# Redesigning a minibinder for a DUF2945 protein

The target is a DUF2945 domain-containing protein from Nostocaceae.

Target sequence: MAEQFKTGDKVEWKALQGVKTGEVVQKLTSPTNLRGNHIAASVDNPEYVVKSDQTRNEAAHKPDTLKKVEE

Starting binder: SYELMFERMFKAIEKEMPKDVVKEFRTKTKKVGYKAVMGFAVDDLVDAFRALLKKHGKADQLKKGDALVKKQLNALKASD

Predicted complex (target, then binder):
């Protein structure tokens, strides 16, 4: 019963510079190159592309590292 | 062990990046914990290093730093 994220969801996660926030842009279920990085996503191990509020850059995140921001 | 993997990565980066920047990157990574950092997005770590380059007045090295750090982080995660 793990919660799935949807495009537009507001999320937060921990990064080296502290807690970051952003918006889910896309779900990845197959291997993908993102900004020159190989993302080994699959149906069984999906990743989410999130656009950072702090940097405006996109990065792939594992679902268990994301927390949905409730309003 | 994650300690050996991370120290190899830091040494590889240090060969081409300013040592004061790499020292701070190592310190921040170690403070968080290597296992936890393995769960961070590669691009977040690249952005963190980029911010450190800017902080230390090394803006002329941003493109080189992005490429090198991405390469080393992908190699690190592939070796896990």
């Amino acid at each position: 019963m793990a919660e799935q994220f949807k495009t537009g969801d507001k999320v937060e996660w921990k990064a080296l510079q502290g807690v970051k926030t952003g918006e889910v842009v896309q779900k990845l279920t197959s291997p993908t190159n993102l900004r020159g990085n190989h993302i080994a996503a699959s149906v069984d191990n999906p990743e989410y592309v999130v656009k950072s509020d702090q940097t405006r850059n996109e990065a792939a995140h594992k679902p268990d590292t994301l927390k949905k921001v409730e309003e | 062990s994650y300690e050996l993997m991370f120290e190899r990565m830091f040494k590889a980066i240090e060969k081409e990046m300013p040592k004061d920047v790499v020292k701070e990157f190592r310190t921040k990574t170690k403070k968080v914990g290597y296992k936890a950092v393995m769960g961070f997005a590669v691009d977040d770590l690249v952005d963190a290093f980029r911010a450190l380059l800017k902080k230390h007045g090394k803006a002329d090295q941003l493109k080189k730093g992005d490429a090198l750090v991405k390469k080393q982080l992908n190699a690190l995660k592939a070796s896990d």

Every structure and binding outcome here is a computed prediction, not a measurement.

## Helix 2 and the target's Leu16

The first variant puts isoleucine in place of the binder's Thr29 and proline in place of Lys63, and the predicted effect on binding is favorable. Thr29 only grazes the target's Leu16, whereas isoleucine packs against it. Position 63 makes no lasting contact either way, so the added hydrophobic packing is a plausible but untested explanation. Both replacements enter the parent sequence, the best design so far.

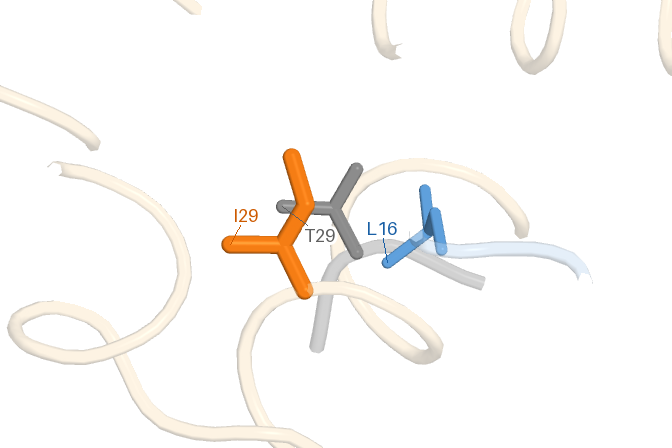
Isoleucine replaces Thr29 near Leu16, with the old side chain gray, the new one orange and target residues blue. Here and below, any dashes link polar atoms that lie close in one sampled model; only those that persist from model to model count as bonds in the text.

## Polar contacts on helices 4 and 5

With phenylalanine in place of Asp44 and lysine in place of Asn74, the model says binding likely drops sharply. In the parent, Asp44 hydrogen-bonds to the target's Trp13 and forms a salt bridge with its Lys20, while Asn74 hydrogen-bonds to its Asn37. Phenylalanine cannot do Asp44's polar job, but the variant has no reliable docked structure to show what changes.

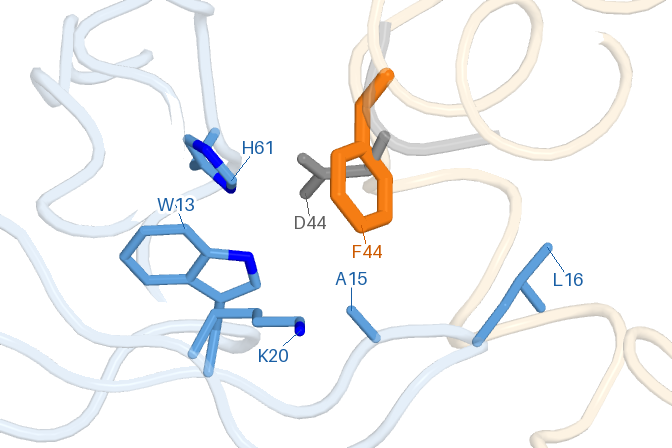
Phenylalanine replaces Asp44, shown with the target's Trp13, Ala15, Leu16, Lys20 and His61.

Valine in place of Gly39 and tyrosine in place of Lys70 yield a binder predicted to be looser. Position 39 still only brushes the target's Thr65. Tyrosine rests against the target's Asn37 but gives up lysine's hydrogen bond to the Arg35 backbone, perhaps a poor trade even though the binder's Asp43 gains contact with the target's Ala59.

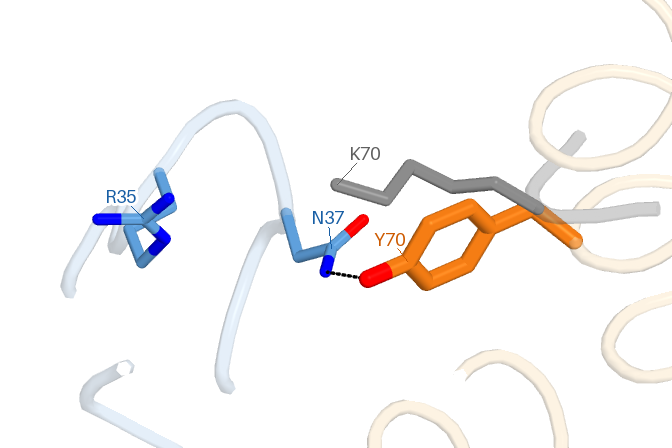
Tyrosine replaces Lys70 near the target's Arg35 and Asn37.

For serine in place of Val42 and threonine in place of Asn74, the predicted effect is unfavorable. Both original residues pack against the target's Asn37, and Asn74 also hydrogen-bonds to it. Neither new side chain keeps a stable contact, probably because these small polar groups fall short.

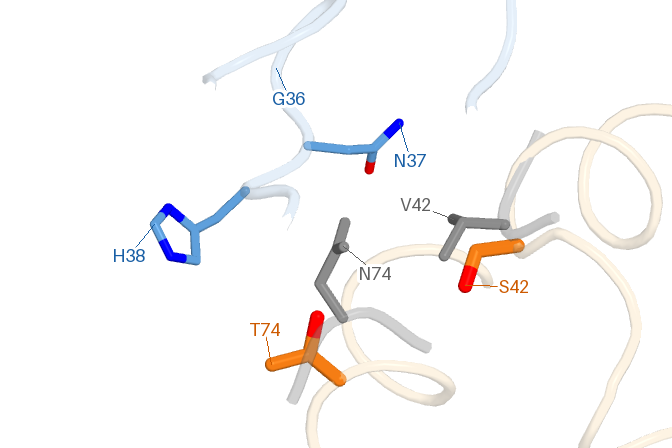
Threonine replaces Asn74 and serine replaces Val42 near the target's Gly36, Asn37 and His38.

Alanine in place of Gly39, with serine in place of Asn74, likely diminishes binding according to the model. Alanine remains at the fringe of the target's Thr65. Serine loses hold of the target's Asn37, as does the unchanged Val42, again suggesting that position 74 needs reach as well as polarity.

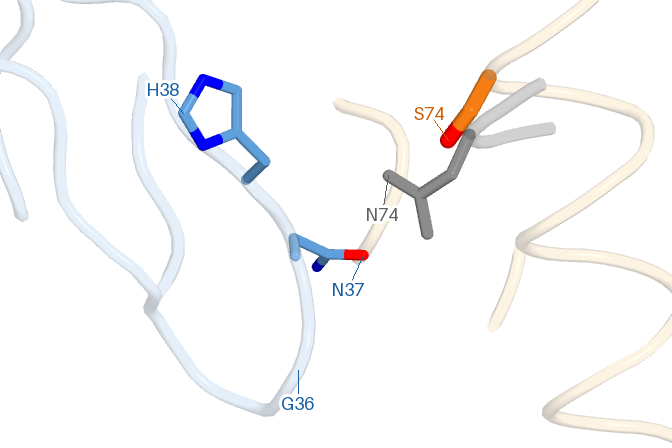
Serine replaces Asn74 near the target's Gly36, Asn37 and His38.

## Position 40 and the adjoining helix

Tyrosine in place of Phe40 and methionine in place of Ala48 give a weaker predicted binder. Tyrosine still lies along the target's Lys14, Ala15 and Leu16, and methionine still meets Leu16 and Gln17. However, the binder's Phe25 loses Leu16. The extra bulk may disturb the fit, though the contacts give no clear explanation.

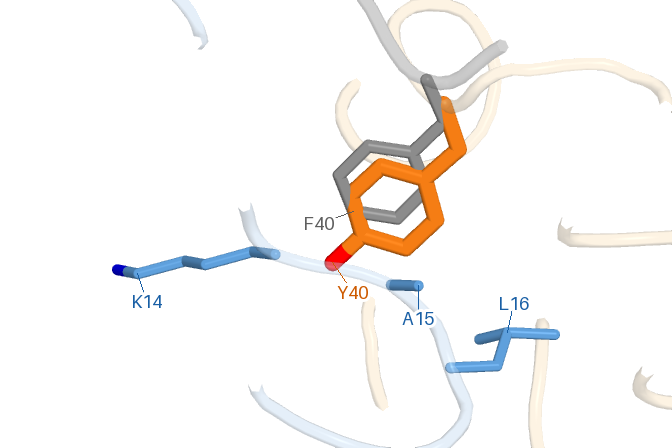
Tyrosine replaces Phe40 beside the target's Lys14, Ala15 and Leu16.

The predicted effect of valine in place of Phe40 and phenylalanine in place of Asp44 is strongly unfavorable. The model cannot place this variant with confidence. It removes both the ring covering the target's Lys14 to Leu16 and the carboxylate serving Trp13 and Lys20, and either loss could be responsible.

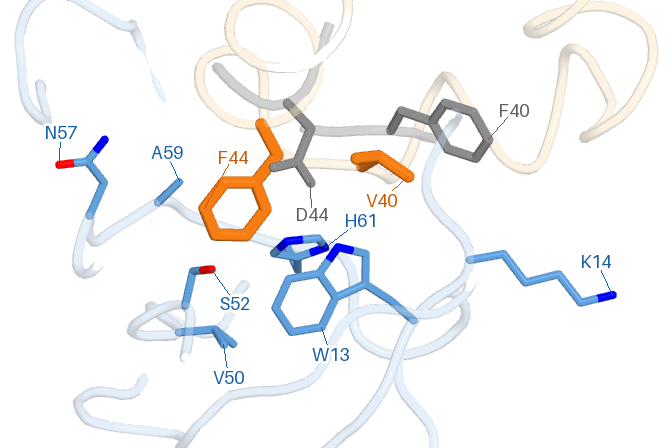
Phenylalanine replaces Asp44 and valine replaces Phe40, with target residues including Trp13, Lys14 and His61.

## Facing the target's Arg35 and Asn37

With tyrosine in place of Asp43 and arginine in place of Lys70, the model expects binding to weaken. Asp43 forms a salt bridge with the target's Arg35 and a hydrogen bond to Asn37. Tyrosine packs against both and bonds to the Arg35 backbone, while position 70 shifts its hydrogen bond to the target's Gly36 backbone. These contacts apparently do not make up for the lost charge pair.

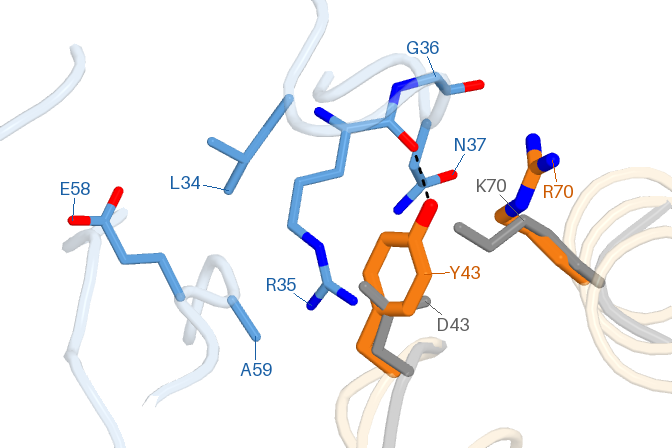
Tyrosine replaces Asp43 and arginine replaces Lys70, with target residues including Arg35, Gly36 and Asn37.

## Helices 2 and 3

Methionine in place of Lys28 and glutamate in place of Ala36 yield a binder predicted to be tighter. Methionine keeps the contact with the target's Leu16, now without a charge beside that greasy side chain. Glutamate forms a salt bridge with the target's Lys14, where alanine had no regular partner. Either could help, and both join the parent sequence.

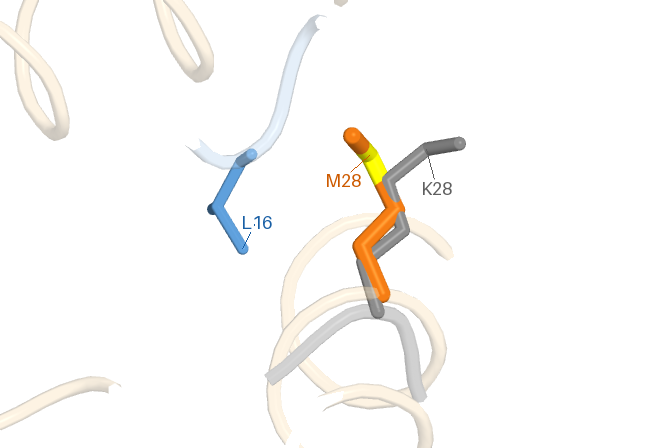
Methionine replaces Lys28 beside the target's Leu16.

For isoleucine in place of Phe25 and alanine in place of Val37, the predicted effect is very unfavorable. Isoleucine still packs against the target's Leu16, and alanine loses only a glancing touch there. That hardly explains so large a drop, although smaller side chains might leave the binder's own core underfilled.

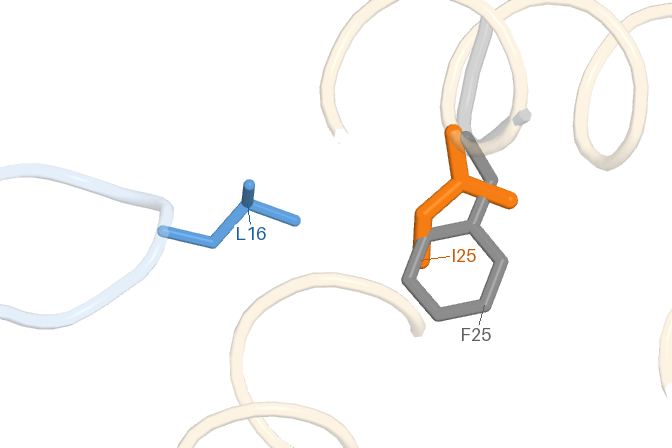
Isoleucine replaces Phe25 beside the target's Leu16.

## The acidic side of helix 4

From what the model says, serine in place of Asp43 and asparagine in place of Asp47 likely weaken binding greatly. Their salt bridges, to the target's Arg35 and Lys20 respectively, disappear, along with Asp43's hydrogen bond to Asn37. The unchanged Asp44 also loses its bridge to Lys20. This positively charged surface seems to need acidic partners.

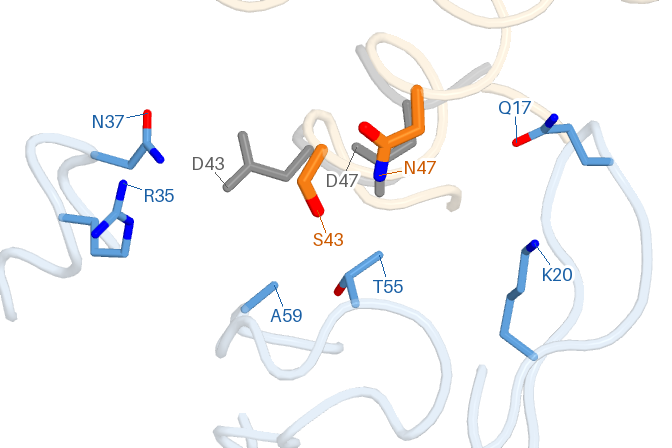
Serine replaces Asp43 and asparagine replaces Asp47, with target residues including Lys20, Arg35 and Asn37.

Lysine in place of Met5 and glutamate in place of Asp43 give a much looser predicted binder. Glutamate keeps the charge but settles against the target's Ala59, abandoning Arg35 and Asn37, so side-chain length appears to matter. Position 5 stays clear of the target, though lysine there could affect the binder's fold.

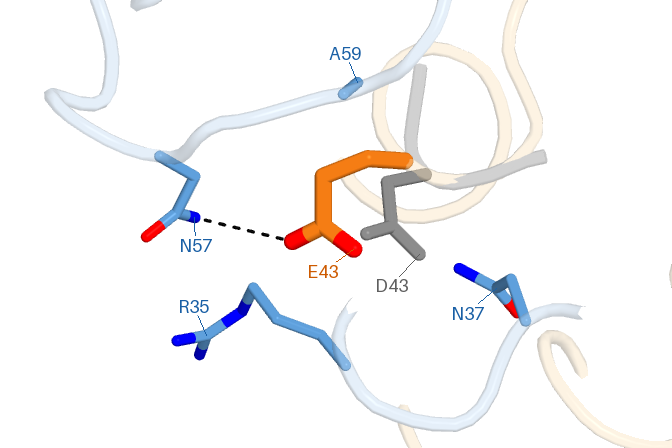
Glutamate replaces Asp43, shown with the target's Arg35, Asn37, Asn57 and Ala59.

## Position 45 and the Leu16 patch

With alanine in place of Glu36 and tyrosine in place of Leu45, the predicted effect is strongly unfavorable. The salt bridge to the target's Lys14 goes. Tyrosine still touches Leu16, but the binder's Val32 loses that contact, Val42 loses Asn37 and Asp44 loses its bridge to Lys20. The larger ring may be prying the surfaces apart.

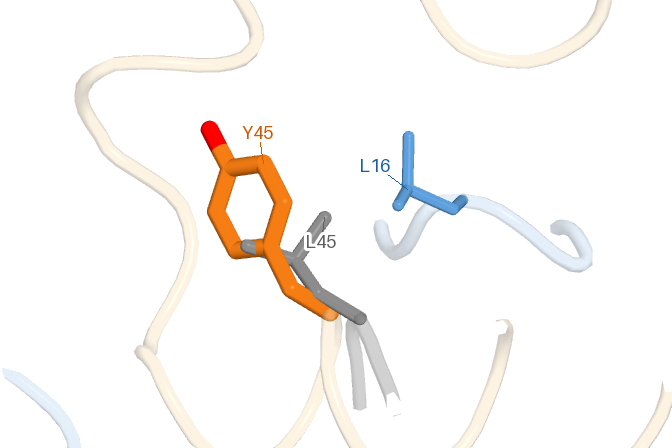
Tyrosine replaces Leu45 beside the target's Leu16.

Valine in place of Leu45 and glutamate in place of Asp47 likely enhance binding, by the model's account. Valine keeps the target's Leu16 in contact, although the binder's Phe25 lets go of it. Glutamate trades the Lys20 salt bridge for packing on the target's Thr55. The contacts do not explain the gain, but that particular bridge looks dispensable. The parent sequence takes both replacements.

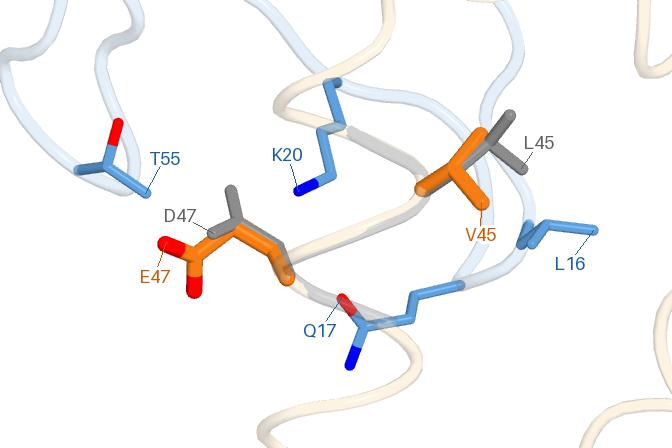
Glutamate replaces Asp47 and valine replaces Leu45 near the target's Leu16, Gln17, Lys20 and Thr55.

## Along the target's Trp13 to Lys20

Lysine in place of Phe40 and glutamine in place of Asn74 yield a binder predicted to be far looser. Glutamine still hydrogen-bonds to the target's Asn37 and adds the Gly36 backbone. Lysine bonds to the target's Lys14 backbone but leaves Leu16, while the binder's Ile29 loses Leu16 and Glu36 loses Lys14. Swapping a hydrophobic ring for a positive charge beside Lys14 is the likelier cause.

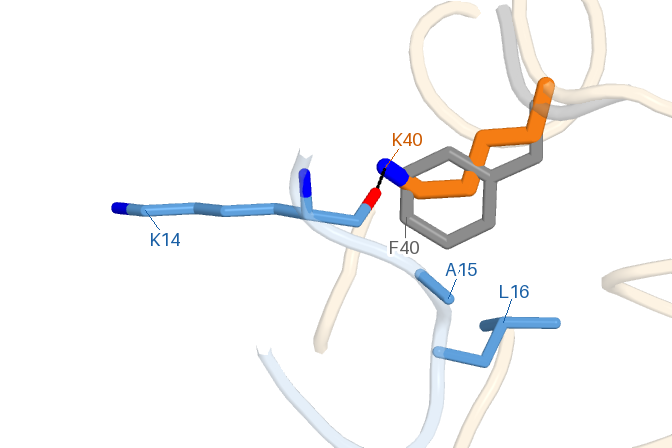
Lysine replaces Phe40 near the target's Lys14, Ala15 and Leu16.

For leucine in place of Ile29 and glutamate in place of Asp44, the predicted effect is severely unfavorable. Both replacements are conservative, yet no trustworthy complex emerges. Ile29's fit against the target's Leu16, or Asp44's against Trp13 and Lys20, may depend on exact shape.

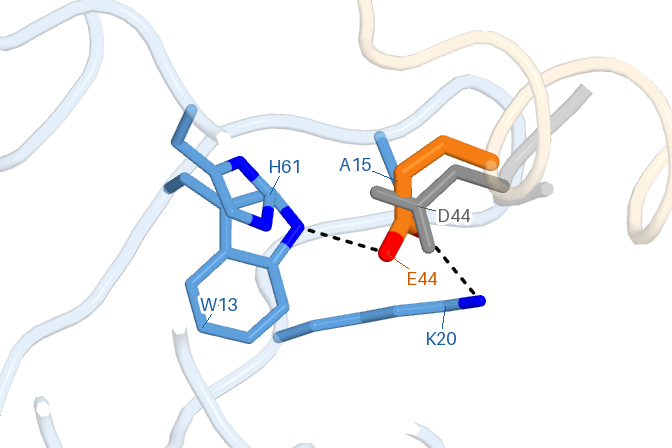
Glutamate replaces Asp44, shown with the target's Trp13, Ala15, Lys20 and His61.

## What this target wants

The best design carries Met28, Ile29, Glu36, Val45, Glu47 and Pro63. It has a confidently modeled interface and is predicted to bind far better than the starting binder.

Its sequence: SYELMFERMFKAIEKEMPKDVVKEFRTMIKKVGYKEVMGFAVDDVVEAFRALLKKHGKADQLPKGDALVKKQLNALKASD

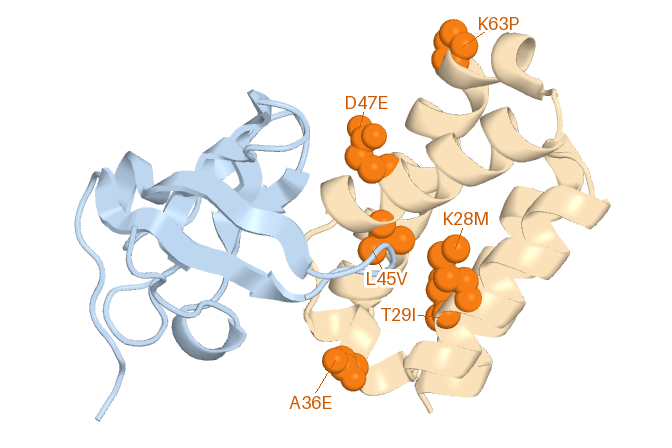
The final complex, with the target pale blue, the binder pale orange and side chains changed from the start as orange spheres.

Since replacements came in pairs, individual preferences remain inferences. The predictions favor a hydrophobic cradle for the target's Leu16, built from the binder's Met28, Ile29, Val32, Phe40, Val45 and Ala48. Around it they favor acids matched to the target's basic residues: Glu36 for Lys14, Asp43 for Arg35, and Asp44 for Lys20 and the neighboring Trp13. Glu47 rests on the target's Thr55. At the target's Asn37, they favor packing from Val42 and hydrogen bonds from Asp43 and Asn74, with Lys70 bonding to the nearby Arg35 backbone.

The predictions argue against replacing the binder's aspartates at 43 and 44, even with glutamate, and against losing Phe40. They also disfavor added bulk at 45 or 48, short side chains at 74, and shrinking Phe25 and Val37 together.